The target is thioredoxin from Bacillus.

Target sequence: MIEVSSKEHFHDNIEEGVVLVDVYAPWCNPCKMIAPTLNELEESFQNVKFLKVNADDLPEVAGDLGVMSLPTVLTFVEGEPVDRMVGFLPPETYREQLNKVVNKRTK

Starting nanobody (VHH), numbered sequentially along the chain: QVQLQESGGGLVQAGGSLRLSCAASGSIGSIKAMGWYRQAPGKQRELVAAITSDGDTNYANSVKGRFTISRDNAANTVYLQMNSLKPEDTAVYYCNVYIQINPYGVHKYWGQGTQVTVSS

In silico complex, binder last:
Amino acid sequence: MIEVSSKEHFHDNIEEGVVLVDVYAPWCNPCKMIAPTLNELEESFQNVKFLKVNADDLPEVAGDLGVMSLPTVLTFVEGEPVDRMVGFLPPETYREQLNKVVNKRTK
Amino acid sequence: QVQLQESGGGLVQAGGSLRLSCAASGSIGSIKAMGWYRQAPGKQRELVAAITSDGDTNYANSVKGRFTISRDNAANTVYLQMNSLKPEDTAVYYCNVYIQINPYGVHKYWGQGTQVTVSS
């Protein structure tokens, strides 16, 4: 997954295609628990860009996204937010929601 | 519900010191991280200092060596000791806490802010 280094880097990387964003913190145990699921999804969805945002390092990015809980997983399509998953969810939930986004936007 | 009560702000001359406090109360489970952010007029809110439940600290480069974050777990309170204050430290300072209320995530809470003004 791509670690976002700045607000500008974030905005540059969400403008096109399908982008999944994992908003996390290094000390957040539920965030660590979803990491294997997101890594598996990255291998399965090669046409989706996967970004990580450390909410401690980039509080402005997390704030602009309205993130009040960690982890929060967002999906963007062509620069527009289309999905938000808050907290640790069953692994199948992340796959199902990403499939919906990708299938709706293929073609 | 979670309440954050900030105190310790005020007016101070350059070179002076202030100590900020933020006490968490209410439906507080396990506090996982606490921090201080600041926002000057016309600028974006920025991290000043953060401390985890394990005691790891992180400081903005502009405050390293001058500011010290600490916590009192028994009082659910985070402190920011601000020494060698400069006019550029003038801002509203916000307390921030992350609380794990259930095993599925942590939730972020903000204080109301306290004004720090450093005169030259």

All structures and binding changes described here are computational predictions, not experimental observations.

## Mutant 1: Asn58Lys

Binder Asn58, in CDR2, only grazes target Asp57. Given Asn58Lys, the mutant is expected to far surpass the starting design in binding. The lysine forms a salt bridge with Asp57, and its longer reach and positive charge probably account for the gain. This mutant becomes the template, the best design so far, on which further mutations are made.

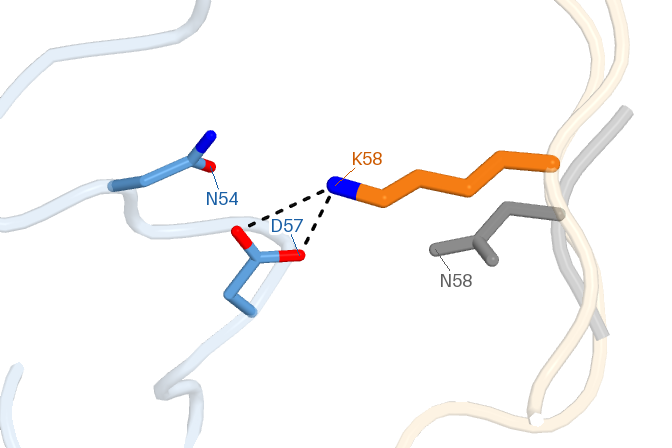
Asn58Lys near target Asn54 and Asp57, with the old side chain in gray, the new one in orange and target residues in blue. In every panel, a dashed line is a polar contact in that particular model; the discussion ignores those that don't recur across predictions.

## Mutant 2: His107Ser

Binder His107, in CDR3, packs against target Met68 and hydrogen bonds to its backbone and to Ser69. His107Ser is likely a setback for binding. Serine keeps the bond to Ser69 but seems too short to engage Met68. A new hydrogen bond from binder Gln39 to target Glu60 does not appear to compensate, and His107 stays.

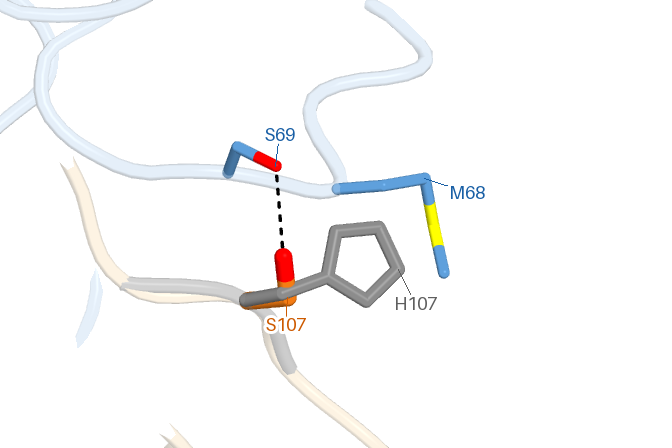
His107Ser beside target Met68 and Ser69.

## Mutant 3: His107Phe

His107Phe puts a hydrocarbon ring in place of the imidazole that contacts target Met68 and Ser69. The result is likely a far poorer binder than the template. Phenylalanine rests against Ser69, with neither the hydrogen bonds nor the Met68 packing. A ring without polar atoms seems a poor substitute, and the template is unchanged.

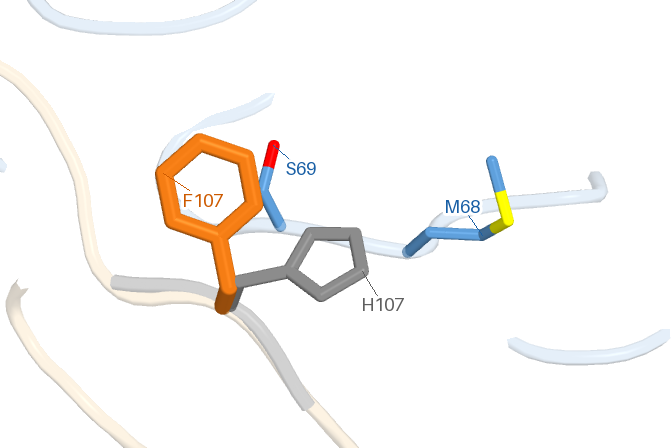
His107Phe with target Met68 and Ser69.

## Mutant 4: His107Tyr

His107Tyr offers the same target pair, Met68 and Ser69, a ring with a hydroxyl. This mutant is expected to fall far short of the template in binding. Tyrosine only packs against Ser69, while binder Val106 trades its contact with target Leu70 for Pro30. Histidine is retained, probably favored because its compact ring places polar atoms where the target can pair with them.

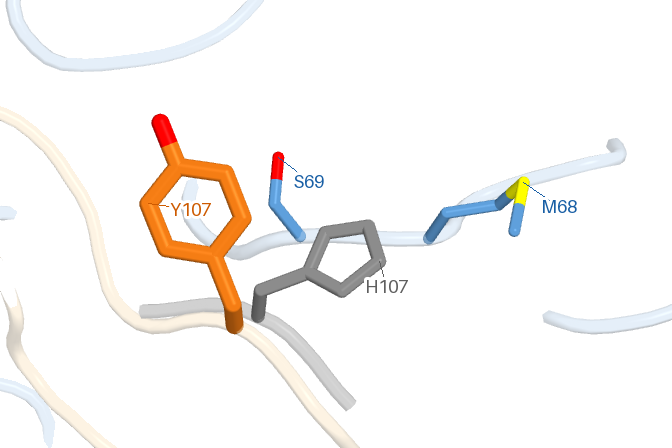
His107Tyr next to target Met68 and Ser69.

## Mutant 5: Val106Ile

Binder Val106, in CDR3, lies against target Trp27 and Leu70 and shares a backbone hydrogen bond with Leu70. Val106Ile is likely a step back in affinity. Isoleucine keeps that bond and the Trp27 contact, but packs against Cys28 and Pro30 instead of Leu70. The exchange does not by itself explain the decline. Valine remains.

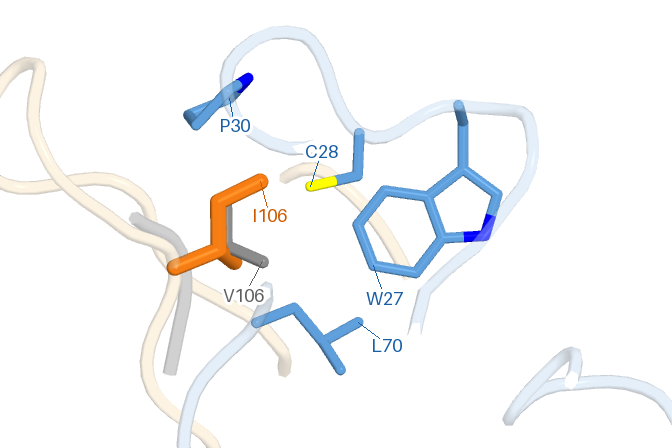
Val106Ile among target Trp27, Cys28, Pro30 and Leu70.

## Mutant 6: Tyr104Phe

Binder Tyr104, in CDR3, packs against target Phe88, and their backbones are hydrogen bonded. With Tyr104Phe, the binder is likely on par with the template. Both interactions survive, which suggests that the hydroxyl contributes little. The template keeps tyrosine.

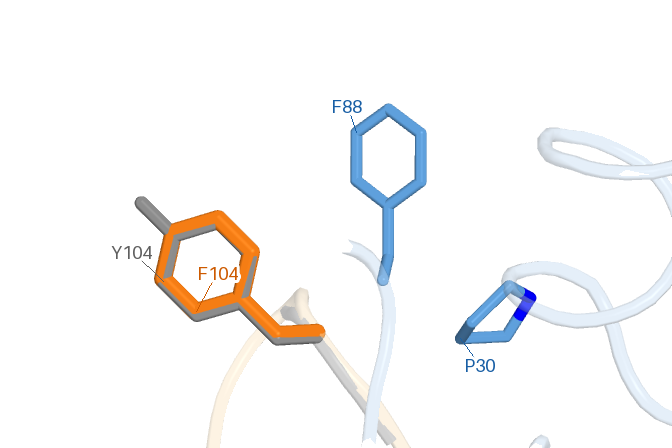
Tyr104Phe near target Pro30 and Phe88.

## Mutant 7: Ala33Tyr

Binder Ala33, in CDR1, touches target Trp27. Given Ala33Tyr, the mutant is expected to roughly equal the template in binding. The larger side chain still meets Trp27 and also reaches target Asp56. There seems to be room for a ring, but the added contact brings no clear benefit in this template, and the mutation is not adopted.

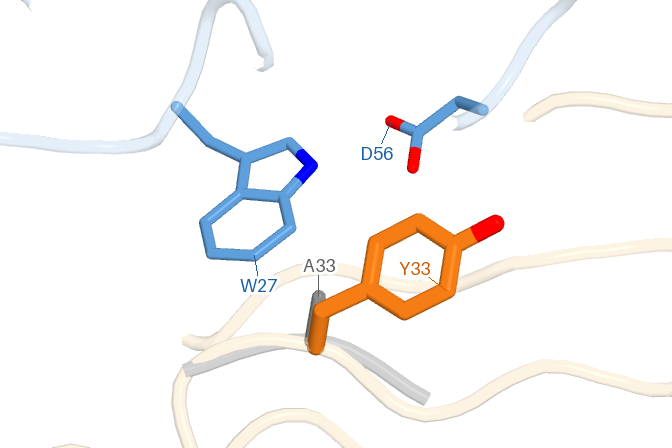
Ala33Tyr beside target Trp27 and Asp56.

## Mutant 8: Lys108Ala

Binder Lys108, in CDR3, holds target Met68 through a hydrogen bond between backbones. Lys108Ala is likely an improvement in binding. Alanine preserves the bond and adds no contact, so the cause is not evident. One possibility is that a long, charged side chain is a burden beside this largely nonpolar stretch of the target. The mutation joins Lys58 in the template.

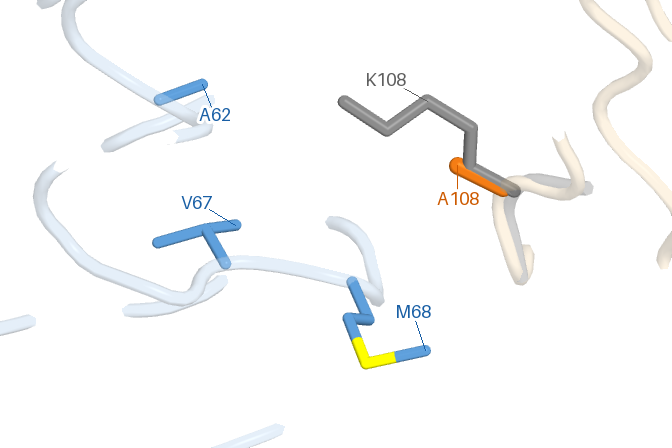
Lys108Ala near target Ala62, Val67 and Met68.

## Mutant 9: Lys32Arg, Ala33Gly, Tyr98Phe, Ala108Pro

This mutant combines Lys32Arg, Ala33Gly, Tyr98Phe and Ala108Pro. In the template, binder Lys32, Ala33 and Tyr98 all touch target Trp27, Tyr98 also meets Leu70, and Ala108 bonds to the Met68 backbone. The combination is likely a far poorer binder. No reliable bound arrangement emerges, so its contacts are unknown. Proline lacks an amide hydrogen and could disrupt the backbone pairing, but no single mutation can be blamed. All are dropped.

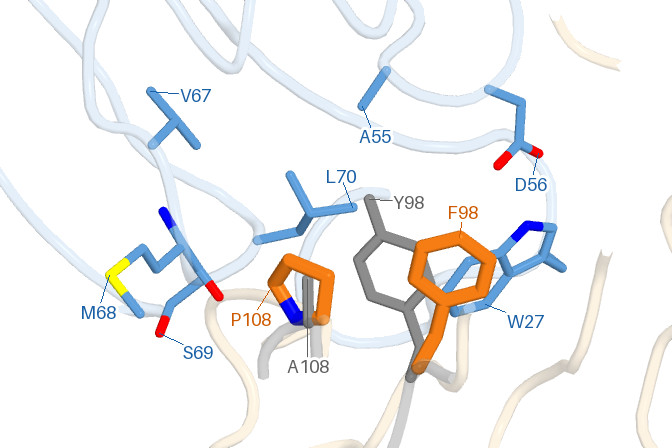
Tyr98Phe and Ala108Pro laid onto the template's pose, near target Trp27, Asp56, Met68 and Leu70.

## Mutant 10: Lys32Ile, Tyr104Phe, Gly105Tyr, His107Ala

Binder Lys32 contacts target Trp27, Tyr104 engages Phe88, Gly105 brushes Pro30, Leu70 and Pro71, and His107 bonds to Ser69. Given Lys32Ile, Tyr104Phe, Gly105Tyr and His107Ala, the mutant is expected to fall short of the template in binding.

Ile32 and Phe104 preserve the old contacts, and Tyr105 leans on Ser69. Ala107 loses the hydrogen bond and hardly reaches Met68 or Ser69. That loss fits the earlier histidine replacements, though its share is not isolated. The template stands.

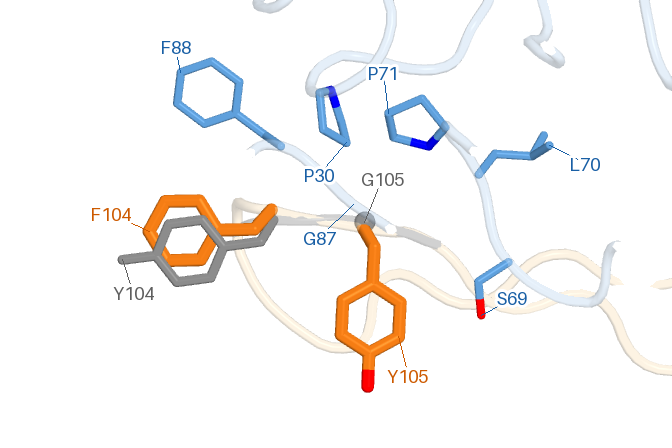
Tyr104Phe and Gly105Tyr near target Pro30, Ser69, Leu70 and Phe88.

## Mutant 11: Val106Gln

Val106Gln places an amide where the binder's valine meets target Trp27 and Leu70. It is likely a large setback for binding. The model finds no dependable placement for this mutant. A plausible reason is that the amide must shed water to enter a hydrophobic site with few hydrogen bond partners. Valine is kept.

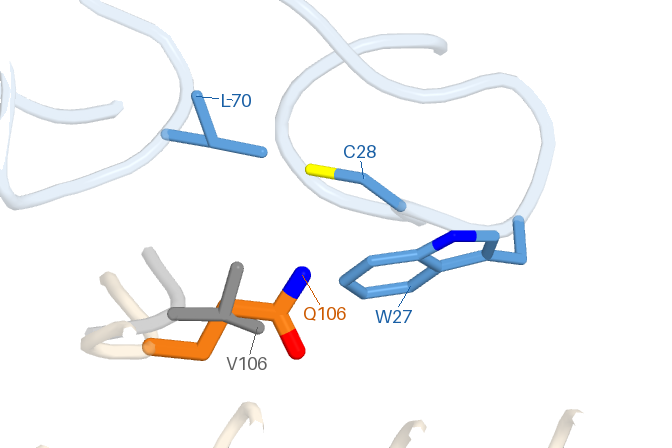
Val106Gln superimposed on the template's pose, with target Trp27, Cys28 and Leu70.

## Mutant 12: Gly105Met

Binder Gly105, in CDR3, makes only glancing contact with target Pro30, Leu70 and Pro71. With Gly105Met, the binder is likely about as good as the template. Methionine reaches target Val86 and Gly87, and binder Gln100 now touches Pro30. The position seems to accept a sizable side chain, although the extra packing yields no clear gain. Glycine stays.

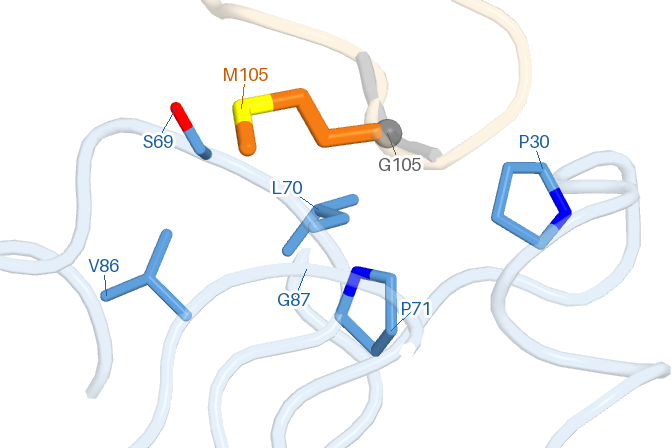
Gly105Met among target Pro30, Leu70, Pro71, Val86 and Gly87.

## Mutant 13: Ala33Lys, Tyr98Thr, Tyr104Ser, Ala108Leu

Binder Ala33 and Tyr98 contact target Trp27, Tyr98 also touches Leu70, Tyr104 engages Phe88, and Ala108 pairs with the Met68 backbone. Given Ala33Lys, Tyr98Thr, Tyr104Ser and Ala108Leu, the mutant is expected to bind less well than the template.

Lys33 adds a salt bridge to target Asp56, and Leu108 adds packing against Met68 and Leu70. Binder Gln39 and Trp110 pick up target Glu60 and Pro59, respectively. However, Thr98 loses Leu70, and Ser104 holds Phe88 by the backbone alone. Binder Thr52 also leaves Trp27, and His107 releases Ser69. The losses apparently outweigh the gains, and nothing is carried forward.

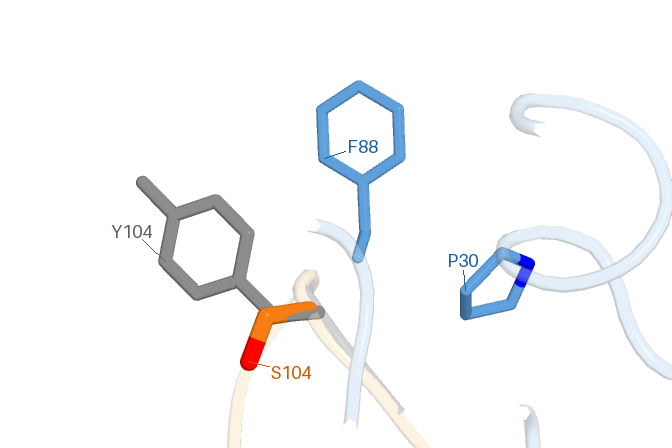
Tyr104Ser near target Pro30 and Phe88.

## Mutant 14: Tyr98Phe

Tyr98Phe, now alone, removes the hydroxyl from the CDR3 ring that sits against target Trp27 and Leu70. It is likely a major setback for affinity. The ring keeps both contacts, while binder Val106 leaves Leu70 and, along with Gln100, touches target Pro30.

The hydroxyl may help seat the loop, but it has no identified hydrogen bond to the target, so the size of the drop is not well explained. This mutation could also account for much of mutant 9's decline. Tyrosine is retained.

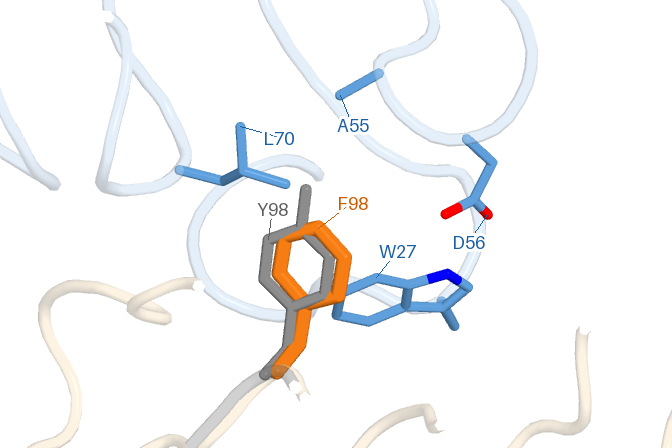
Tyr98Phe with target Trp27, Ala55, Asp56 and Leu70.

## Mutant 15: Lys58Asn

Binder Lys58 forms a salt bridge with target Asp57, and Lys58Asn restores the starting residue. The reversion is likely a poorer binder than the template. Asparagine again makes only marginal contact with Asp57, supporting the inference that the charge pair matters. Lysine stays.

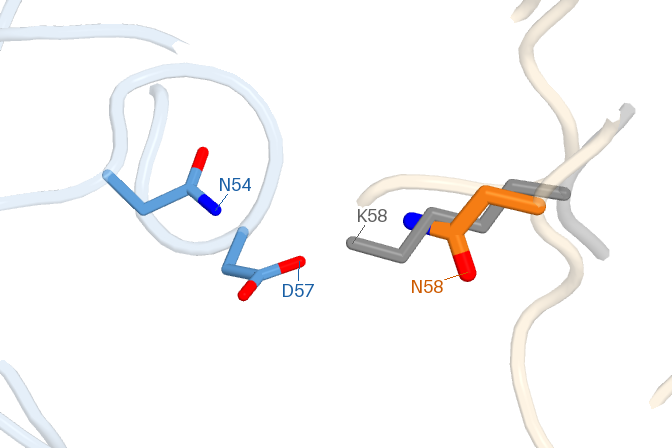
Lys58Asn near target Asn54 and Asp57.

## Mutant 16: Ala33Tyr

Binder Ala33 still touches target Trp27, but the template now carries Ala108. Given Ala33Tyr in this setting, the mutant is expected to surpass the template in binding. Tyrosine again spans Trp27 and target Asp56, and this time binder framework residues Arg45 and Trp110 also settle against target Glu60 and Pro59, respectively.

Ala108 may permit a better overall fit than in mutant 7, though variation between predictions could also explain the difference. Tyr33 enters the template.

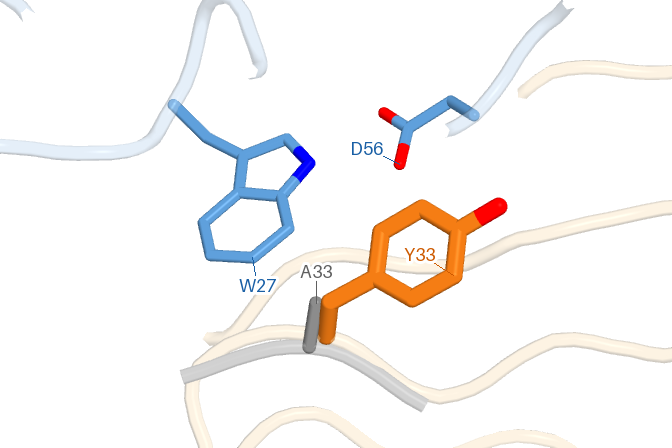
Ala33Tyr in the Ala108 template, with target Trp27 and Asp56.

## Mutant 17: Lys32Glu, Asp56Ser, Ile101Tyr, Gly105Tyr

Binder Lys32 rests against target Trp27, and Gly105 skims Pro30, Leu70 and Pro71. The binder's own Asp56, in CDR2, and Ile101, in CDR3, have no lasting contact with the target. Together, Lys32Glu, Asp56Ser, Ile101Tyr and Gly105Tyr are likely an improvement in binding.

Glu32 keeps the Trp27 contact, while Ser56 and Tyr101 remain unengaged. Tyr105 packs against target Ser69 and may help by covering more surface, but it also appeared in mutant 10 and is never tested alone. The credit belongs to the set, and all four are carried forward.

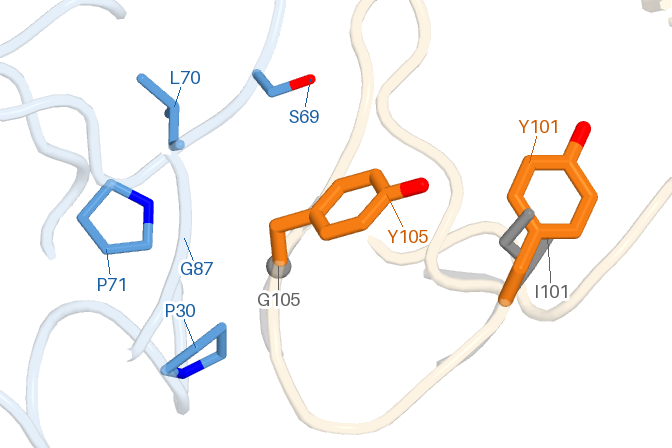
Gly105Tyr and Ile101Tyr, with target Pro30, Ser69, Leu70, Pro71 and Gly87.

## Mutant 18: Val106Tyr

Binder Val106 contacts target Trp27 and Leu70 and bonds to the Leu70 backbone. With Val106Tyr, the binder is likely on par with the template. Tyrosine keeps the bond and packs against Trp27, Cys28 and Pro30, while binder Tyr37 gains contact with target Asp56.

Isoleucine made the same contacts in an earlier template and fared worse, so neither added bulk nor lost Leu70 packing is a sufficient explanation for that result. Valine remains.

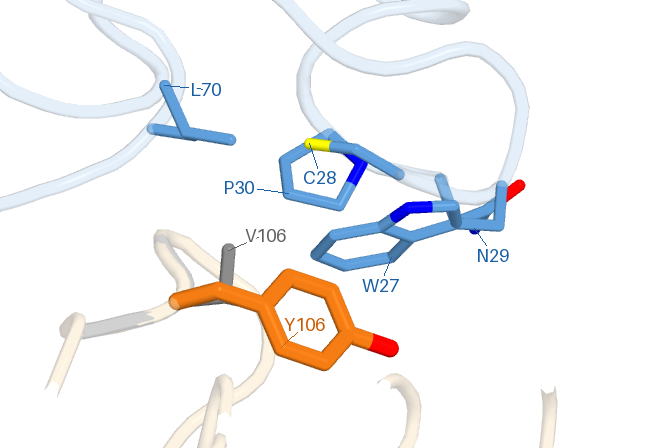
Val106Tyr among target Trp27, Cys28, Asn29, Pro30 and Leu70.

## The final design

Mutant 17 is the best design overall. It differs from the start by Lys32Glu, Ala33Tyr, Asp56Ser, Asn58Lys, Ile101Tyr, Gly105Tyr and Lys108Ala. It is predicted to bind far better, and its interface is modelled with confidence.

Final sequence: QVQLQESGGGLVQAGGSLRLSCAASGSIGSIEYMGWYRQAPGKQRELVAAITSDGSTKYANSVKGRFTISRDNAANTVYLQMNSLKPEDTAVYYCNVYIQYNPYYVHAYWGQGTQVTVSS

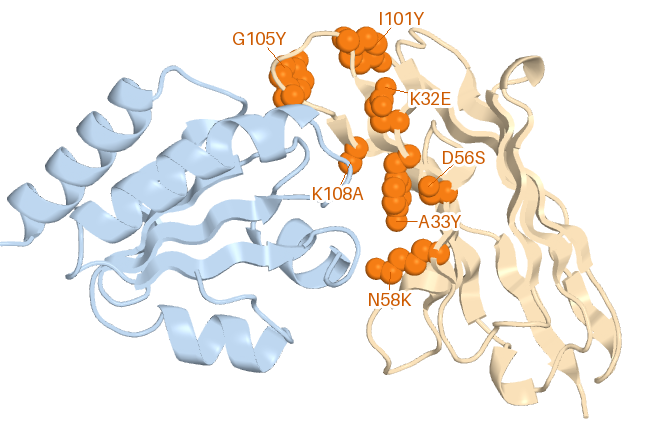
The final complex, with the target in pale blue, the binder in pale orange and side chains that differ from the start as orange spheres.

## What this target wants

The predictions favor a CDR3 that pairs its backbone with the target's loops, joining binder positions 104, 106 and 108 to target Phe88, Leu70 and Met68, respectively. Tyrosine and phenylalanine serve equally at 104, and alanine is preferred to lysine at 108. Histidine is favored at 107, where it can hydrogen bond to both the Met68 backbone and Ser69. Position 105 appears to have room for methionine or tyrosine.

Target Trp27 is the hub of the side-chain packing, surrounded by binder residues 32, 33, 52, 98 and 106. The predictions favor tyrosine at 98, hydroxyl included, and valine or tyrosine at 106. Tyrosine at 33 helps in the template carrying Ala108.

On the target's acidic patch, the clearest predicted gain comes from binder Lys58 opposite Asp57. Framework residues extend the interface, with Tyr37 and Trp110 against target Pro59 and Gln39, Gln44 and Arg45 at Glu60, although none is tested by mutation.

The predictions argue against phenylalanine at 98, glutamine or isoleucine at 106, serine or a larger aromatic ring at 107, and giving up the lysine at 58. They favor keeping the backbone pairing and well-placed polar groups over simply adding contacts.